Biochemist: The target is a Knr4/Smi1-like domain-containing protein from Asticcacaulis sp. AC402.

Target sequence: MDLLWAYEQAPPSGRGLAAVGALESRYRIQLPDDFRAYLLEAAPDKDWWHDQYYFVLWAPERIKSISDECGEPKPEEPLNPQIDNDRYLVFADFLDWCGYAYAICCSEGPDRGKVAMIGTRPHRLVAVSLASFFKLMTEDSMRLHSPGGDHYTDIT

Starting minibinder: MESREERALRALLDHFEHNGADEDTVEEYLENRIERVRRSGDRDDERVREKLELLEDLLRAFRRQ

Structure prediction before any mutation:
């Protein structure tokens, strides 16, 4: 977050406004307030490495649901029933999708605004909010990486 | 102390090992990503240059293993 905010934030661009409108129309949703603010104020014009830890924040035009990004899960794939692939929008990844990606819940209800990590078989929740996600990202928290030990607790 | 590049490479390798991928997949993905950035990147943009340097450093570190 700090390095993103250290780059001068452009005034709300027509690009950010257009992306909010396109996403809300395409998926018939209202974006979480913090995600809408992120798209208007801070989302990059092009895909961009976070320069400390190699997370990529997606350009708004690339953002799409897990279902549209990954397709239907194969029958053998383990599923997380808490994560609705049609209602989570992928907005970031690690190492340009070499690793895994991150999606925000846009459905109404108790999970609204939570962030999931996708590609971990099953997908799993990693942050309770976008702000928490960016804090974890700027700290390079092991919570945002594939399991390699006992360094995280599942979000429910 | 581990550098940030070594840390990122380790995270990536742990992920591929967890998913059963082989080393050729990692190398090919890095090579393809570098080529994509070179082909389409605006070289006047310092952020594009920084991304290329990072990817090239990761690929070199991967190949040293």

Structural biologist: Every structure and outcome here comes from computation, not from an assay.

Biochemist: The first trial makes Ala8Leu and Leu12Tyr in the binder's first helix. Would I regret ordering that?

Structural biologist: The starting binder has no reliable placement, so neither old residue has assignable contacts. Probably: predicted binding gets worse. The variant is also unplaced, leaving no contacts to explain why.

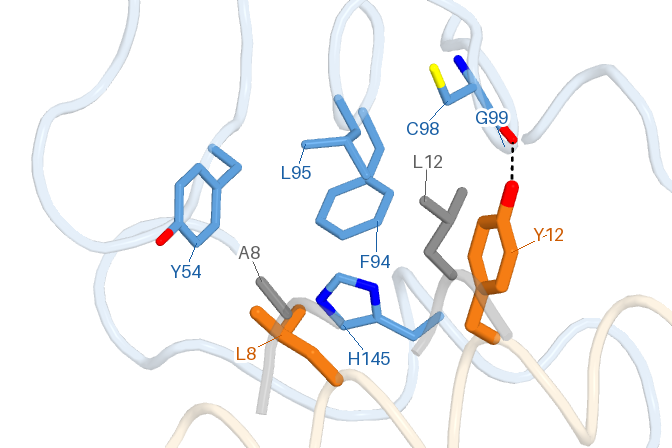
Ala8Leu and Leu12Tyr near target Phe94, Leu95 and Cys98, with old side chains gray, new ones orange and target residues blue. Only one of the repeated predictions is pictured each time, with dashes for its possible hydrogen bonds; the text goes by what most predictions agree on, which may be fewer bonds.

Biochemist: How do His15Leu in helix 1 and Lys51His in helix 3 alter the interaction?

Structural biologist: Again, the old residues have no defined partners. The predicted interaction is diminished, still without a trustworthy pose, so the parent sequence stays.

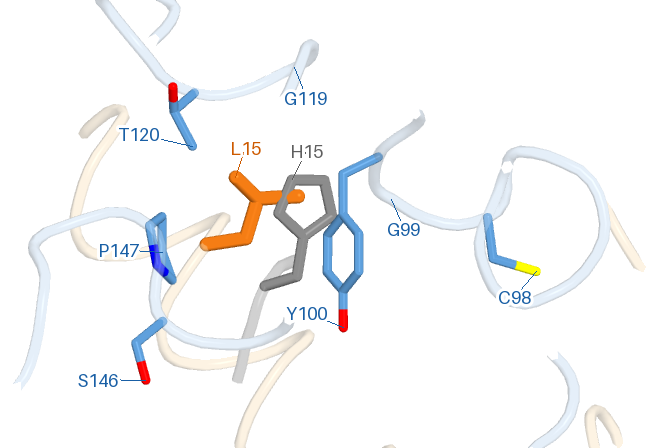
His15Leu beside target Cys98, Gly99 and Tyr100.

Biochemist: Do His15Lys and His18Tyr, both in helix 1, hurt or help?

Structural biologist: Neither histidine has an established contact. Together the changes help predicted binding, giving a new parent sequence with a credible pose. Lys15 hydrogen-bonds to the backbone of target Cys98 and Gly99 and rests against Gly99 and Tyr100, while Tyr18 lies against target Pro147. Lysine's reach and a ring against proline both plausibly contribute.

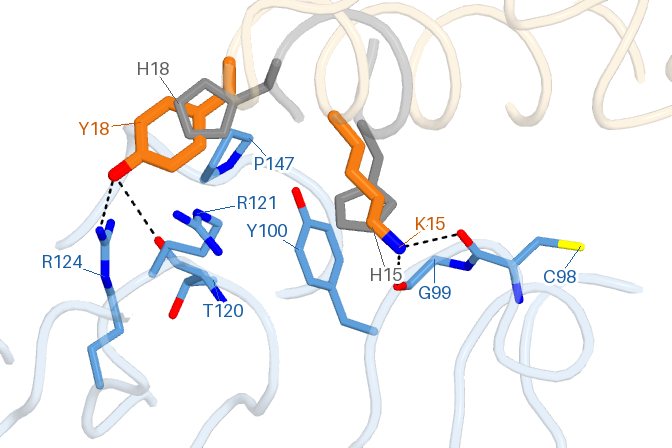
His15Lys and His18Tyr with target Cys98, Gly99, Tyr100 and Pro147.

Biochemist: Would swapping the parent sequence for Leu54Arg improve our hit?

Structural biologist: Leu54, in helix 3, nestles against target Trp49 and Leu95. No, it's a predicted setback. Arginine hydrogen-bonds to the backbone of target His50, Asp51 and Tyr53 but leaves Leu95, and binder Arg47 loses its salt bridge to target Asp47. The new polar contacts apparently don't repay those losses.

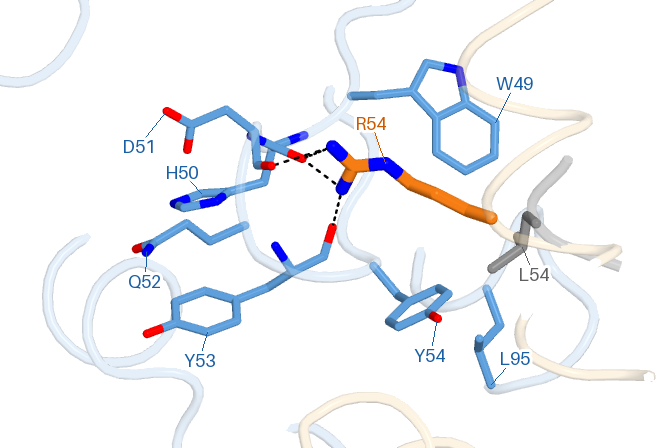
Leu54Arg among target Trp49, Asp51, Tyr54 and Leu95.

Biochemist: Is Asp14Gly a weaker or stronger partner?

Structural biologist: Asp14, in helix 1, only grazes target Pro147. Much weaker, it appears, with no dependable pose in the prediction. So slight a contact hardly explains that. Glycine can loosen a helix, but that is a guess.

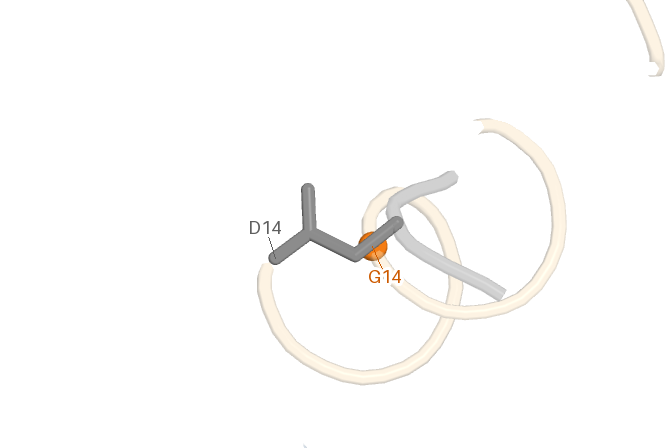
Asp14Gly, with no target residue close enough to draw.

Biochemist: Would I regret ordering Asn19Trp with Lys51Tyr?

Structural biologist: Binder Asn19 brushes target Arg121, while Lys51 lies against target Trp49 and forms a salt bridge with Asp96. Probably: predicted binding gets far worse, and the placement becomes uncertain. Losing the charge pair may matter, though the bulky tryptophan could also be responsible.

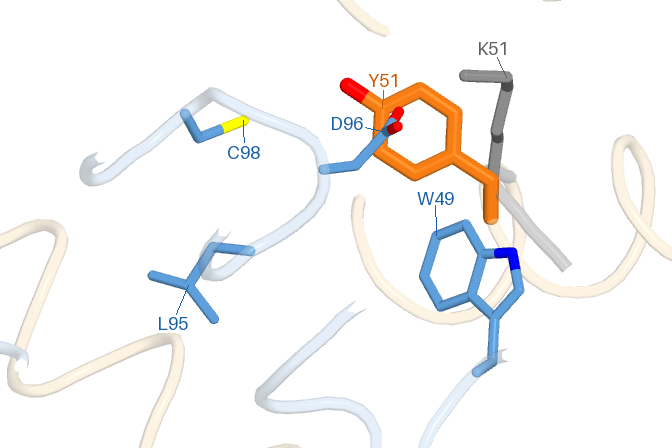
Lys51Tyr overlaid on the parent's pose, near target Trp49 and Asp96.

Biochemist: What does Glu50Phe do to the interaction?

Structural biologist: Glu50, in helix 3, touches and hydrogen-bonds to target Trp49. The predicted interaction is enhanced, and this becomes the parent sequence. Phe50 sits against Trp49, which binder Leu54 no longer touches. A nonpolar ring probably suits this aromatic surface better than a carboxylate, which is costly to bury.

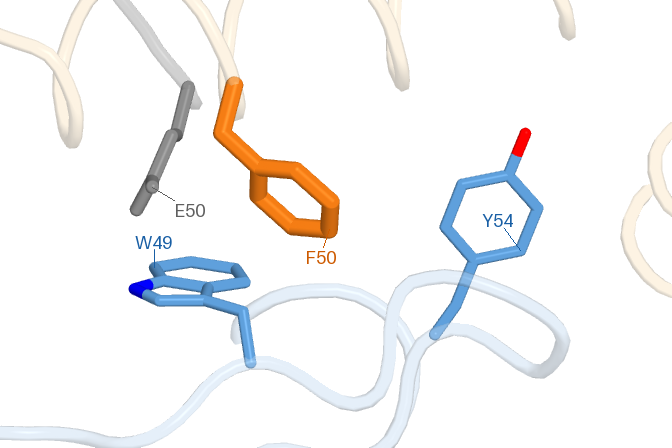
Glu50Phe beside target Trp49 and Tyr54.

Biochemist: Does Asp14Gly hurt or help when paired with Asp57Ala?

Structural biologist: Asp14 now rests on target Pro147, and Asp57, in helix 3, skims target Tyr54. The pair helps in the prediction, and both join the parent sequence. Neither new residue keeps a steady contact, but binder Phe50 gains target Val56. Shedding negative charge may let the binder settle better. Since Asp14Gly fares badly earlier, its effect may depend on Phe50 or Ala57.

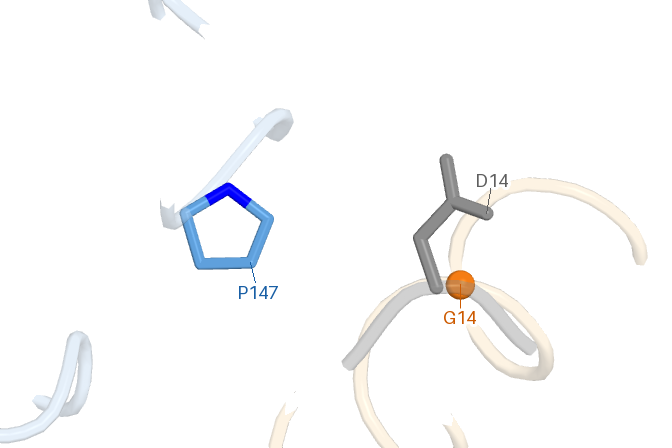
Asp14Gly near target Pro147.

Biochemist: Would switching to Arg4Leu with Glu5Gln improve our hit?

Structural biologist: Early in helix 1, Arg4 leans on and hydrogen-bonds to target Tyr54, which Glu5 just reaches. No, a large predicted setback, with no convincing pose. I can't separate the two changes or explain the loss from contacts.

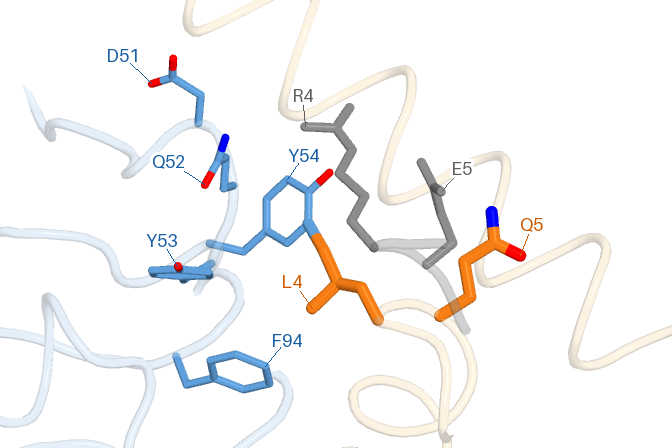
Arg4Leu and Glu5Gln near target Tyr53 and Tyr54.

Biochemist: Is Phe50Met weaker or stronger?

Structural biologist: Phe50 now fits against target Tyr54, Val56 and Asp96. Much weaker, the model suggests. Methionine touches only target Trp49, as binder Lys51 and Leu54 now also do. Helix 3 seems to shift without the rigid ring, so hydrophobicity alone is probably insufficient.

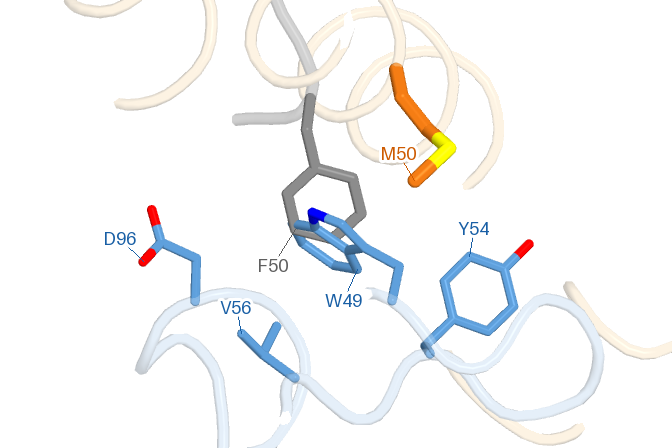
Phe50Met with target Trp49, Tyr54, Val56 and Asp96.

Biochemist: Is Phe50Tyr with Leu54Phe an order I'd regret?

Structural biologist: Phe50 has those same partners, and Leu54 contacts target Tyr54 and Leu95. Probably: expected binding gets far worse, and no pose is reliable. An added hydroxyl and a larger neighbor may crowd the site, though either could suffice.

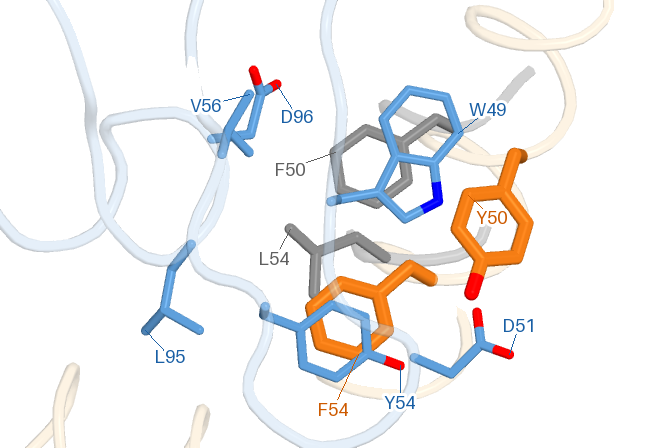
Phe50Tyr and Leu54Phe overlaid on the parent's pose, near target Tyr54, Val56 and Leu95.

Biochemist: How do Lys15Ile and Phe50Val alter the interaction?

Structural biologist: Lys15 bonds to the target backbone at Cys98 and Gly99, and Phe50 covers the patch around target Val56. The predicted interaction is greatly diminished, with no clear placement. Isoleucine's side chain cannot hydrogen-bond, and valine lacks the ring's reach, so both may contribute.

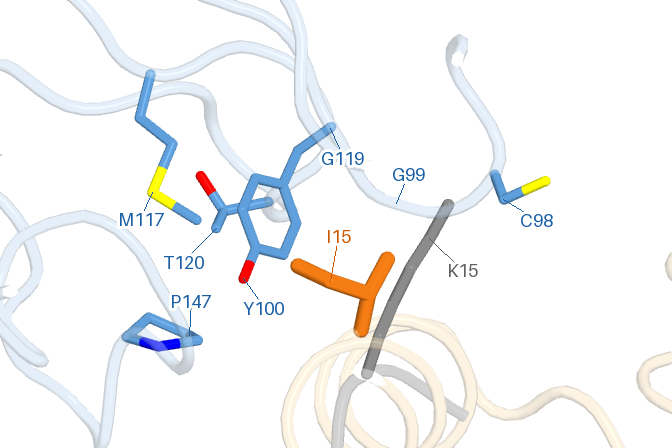
Lys15Ile beside target Cys98, Gly99 and Tyr100.

Biochemist: Does Tyr29Lys with Phe50Met hurt or help?

Structural biologist: Tyr29, in helix 2, rests on target Cys98, and Phe50 on target Tyr54, Val56 and Asp96. It hurts predicted binding badly and leaves the pose unresolved. Phe50Met is already very damaging alone, so we learn little about position 29.

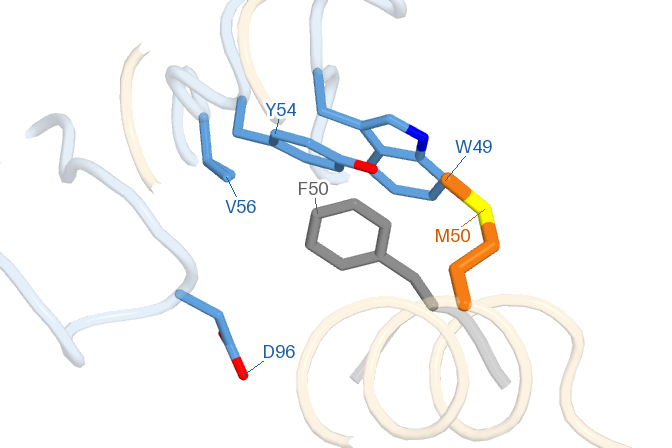
Phe50Met overlaid on the parent's pose, near target Tyr54, Val56 and Asp96.

Biochemist: Would Arg4Tyr with Arg33Tyr improve on the parent sequence?

Structural biologist: Arg4 engages target Tyr54, while Arg33, in helix 2, makes a salt bridge and a backbone hydrogen bond with target Asp96. No, a major predicted setback, without a secure pose. Tyrosine cannot replace that charge pair, a plausible cause, although the ring at position 4 may also fit poorly.

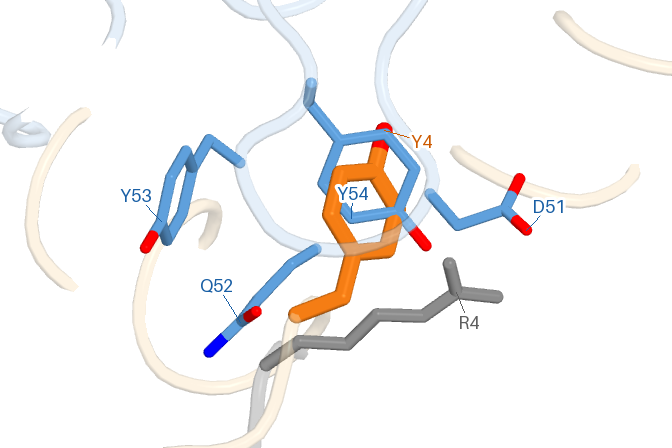
Arg4Tyr overlaid on the parent's pose, near target Tyr53 and Tyr54.

Biochemist: Is Lys15Ser a weaker or stronger partner?

Structural biologist: Lys15 lies along target Gly99 and Tyr100, making its backbone hydrogen bonds. Far weaker, by prediction, and the binder's placement is lost. This change isolates the lysine's importance: serine can hydrogen-bond too, but is uncharged and probably too short.

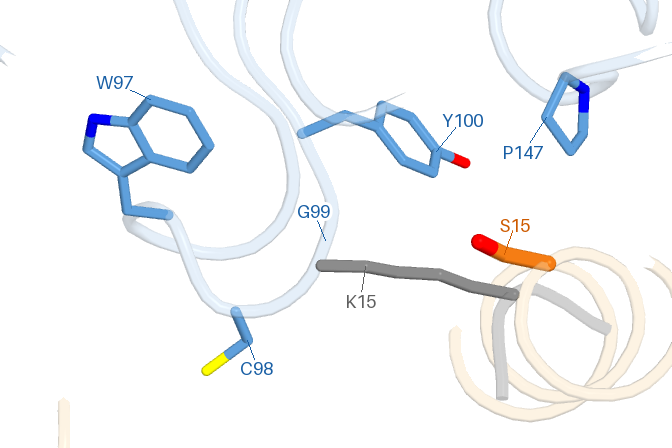
Lys15Ser near target Cys98, Gly99 and Tyr100.

Biochemist: Would I regret ordering Lys15Val with Phe50Arg?

Structural biologist: Lys15 holds the target's Cys98–Gly99 backbone, and Phe50 meets target Tyr54, Val56 and Asp96. Probably: computed binding gets far worse, with no credible pose. Valine gives up the hydrogen bonds and arginine brings charge to a largely nonpolar patch, so either could explain it.

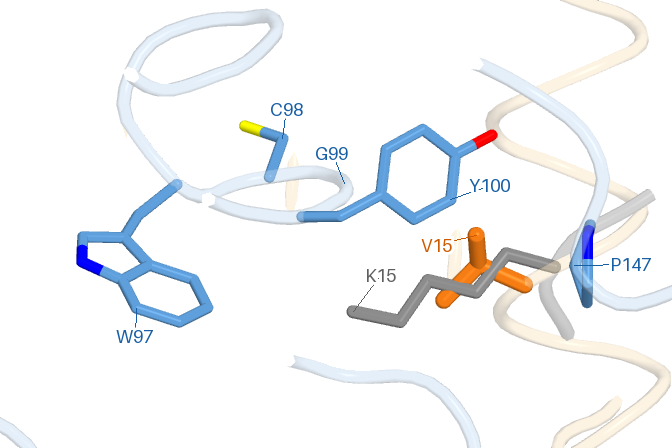
Lys15Val near target Cys98, Gly99 and Tyr100.

Biochemist: How does Arg4Val alter the interaction?

Structural biologist: Arg4 has its contact and hydrogen bond with target Tyr54. The predicted interaction is enhanced, and the change is kept. Valine tucks against target Tyr53 and Tyr54, and binder Arg47 gains a salt bridge to target Asp96. A compact nonpolar group seems to suit these rings, making the hydrogen bond dispensable. Leucine and tyrosine may be too large here, but each comes with a second change.

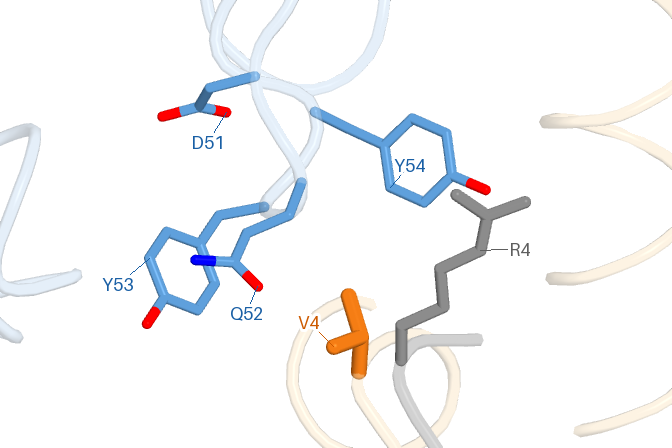
Arg4Val beside target Tyr53 and Tyr54.

Biochemist: Which design comes out best overall?

Structural biologist: That one, carrying Arg4Val, Asp14Gly, His15Lys, His18Tyr, Glu50Phe and Asp57Ala. It is predicted to bind far better than the start, with a confidently modelled interface.

Best design: MESVEERALRALLGKFEYNGADEDTVEEYLENRIERVRRSGDRDDERVRFKLELLEALLRAFRRQ

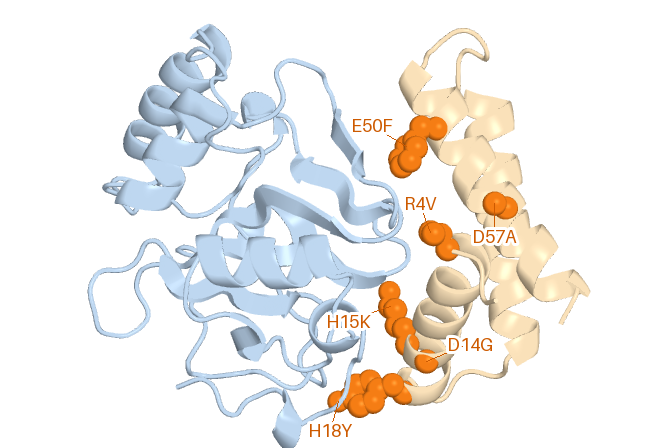
The final complex, with target pale blue, binder pale orange and side chains differing from the start as orange spheres.

Biochemist: So what does this target want from a binder?

Structural biologist: The predictions favor two anchors. One is binder Lys15, a long, positively charged donor reaching the backbone of target Cys98 and Gly99. The other is binder Phe50, a nonpolar ring that ends up against target Trp48, His50, Tyr54, Val56 and Asp96.

Around them, they favor compact Val4 on target Tyr53 and Tyr54, aliphatic Leu54 on target Tyr54 and Leu95, and Tyr18 on target Pro147. Binder Ala8, Ala11, Leu12 and Tyr29 add packing around target Phe94, Leu95 and Cys98, while binder Arg33, Arg47 and Lys51 supply positive charge to target Asp96. Most of these supporting roles rest on modelled contacts or paired changes.

The predictions argue against shortening Lys15, replacing Phe50, putting arginine at binder position 54 and, less certainly, removing the charges facing target Asp96. Glycine at binder position 14 calls for caution, since it is favored only alongside Phe50 and Ala57.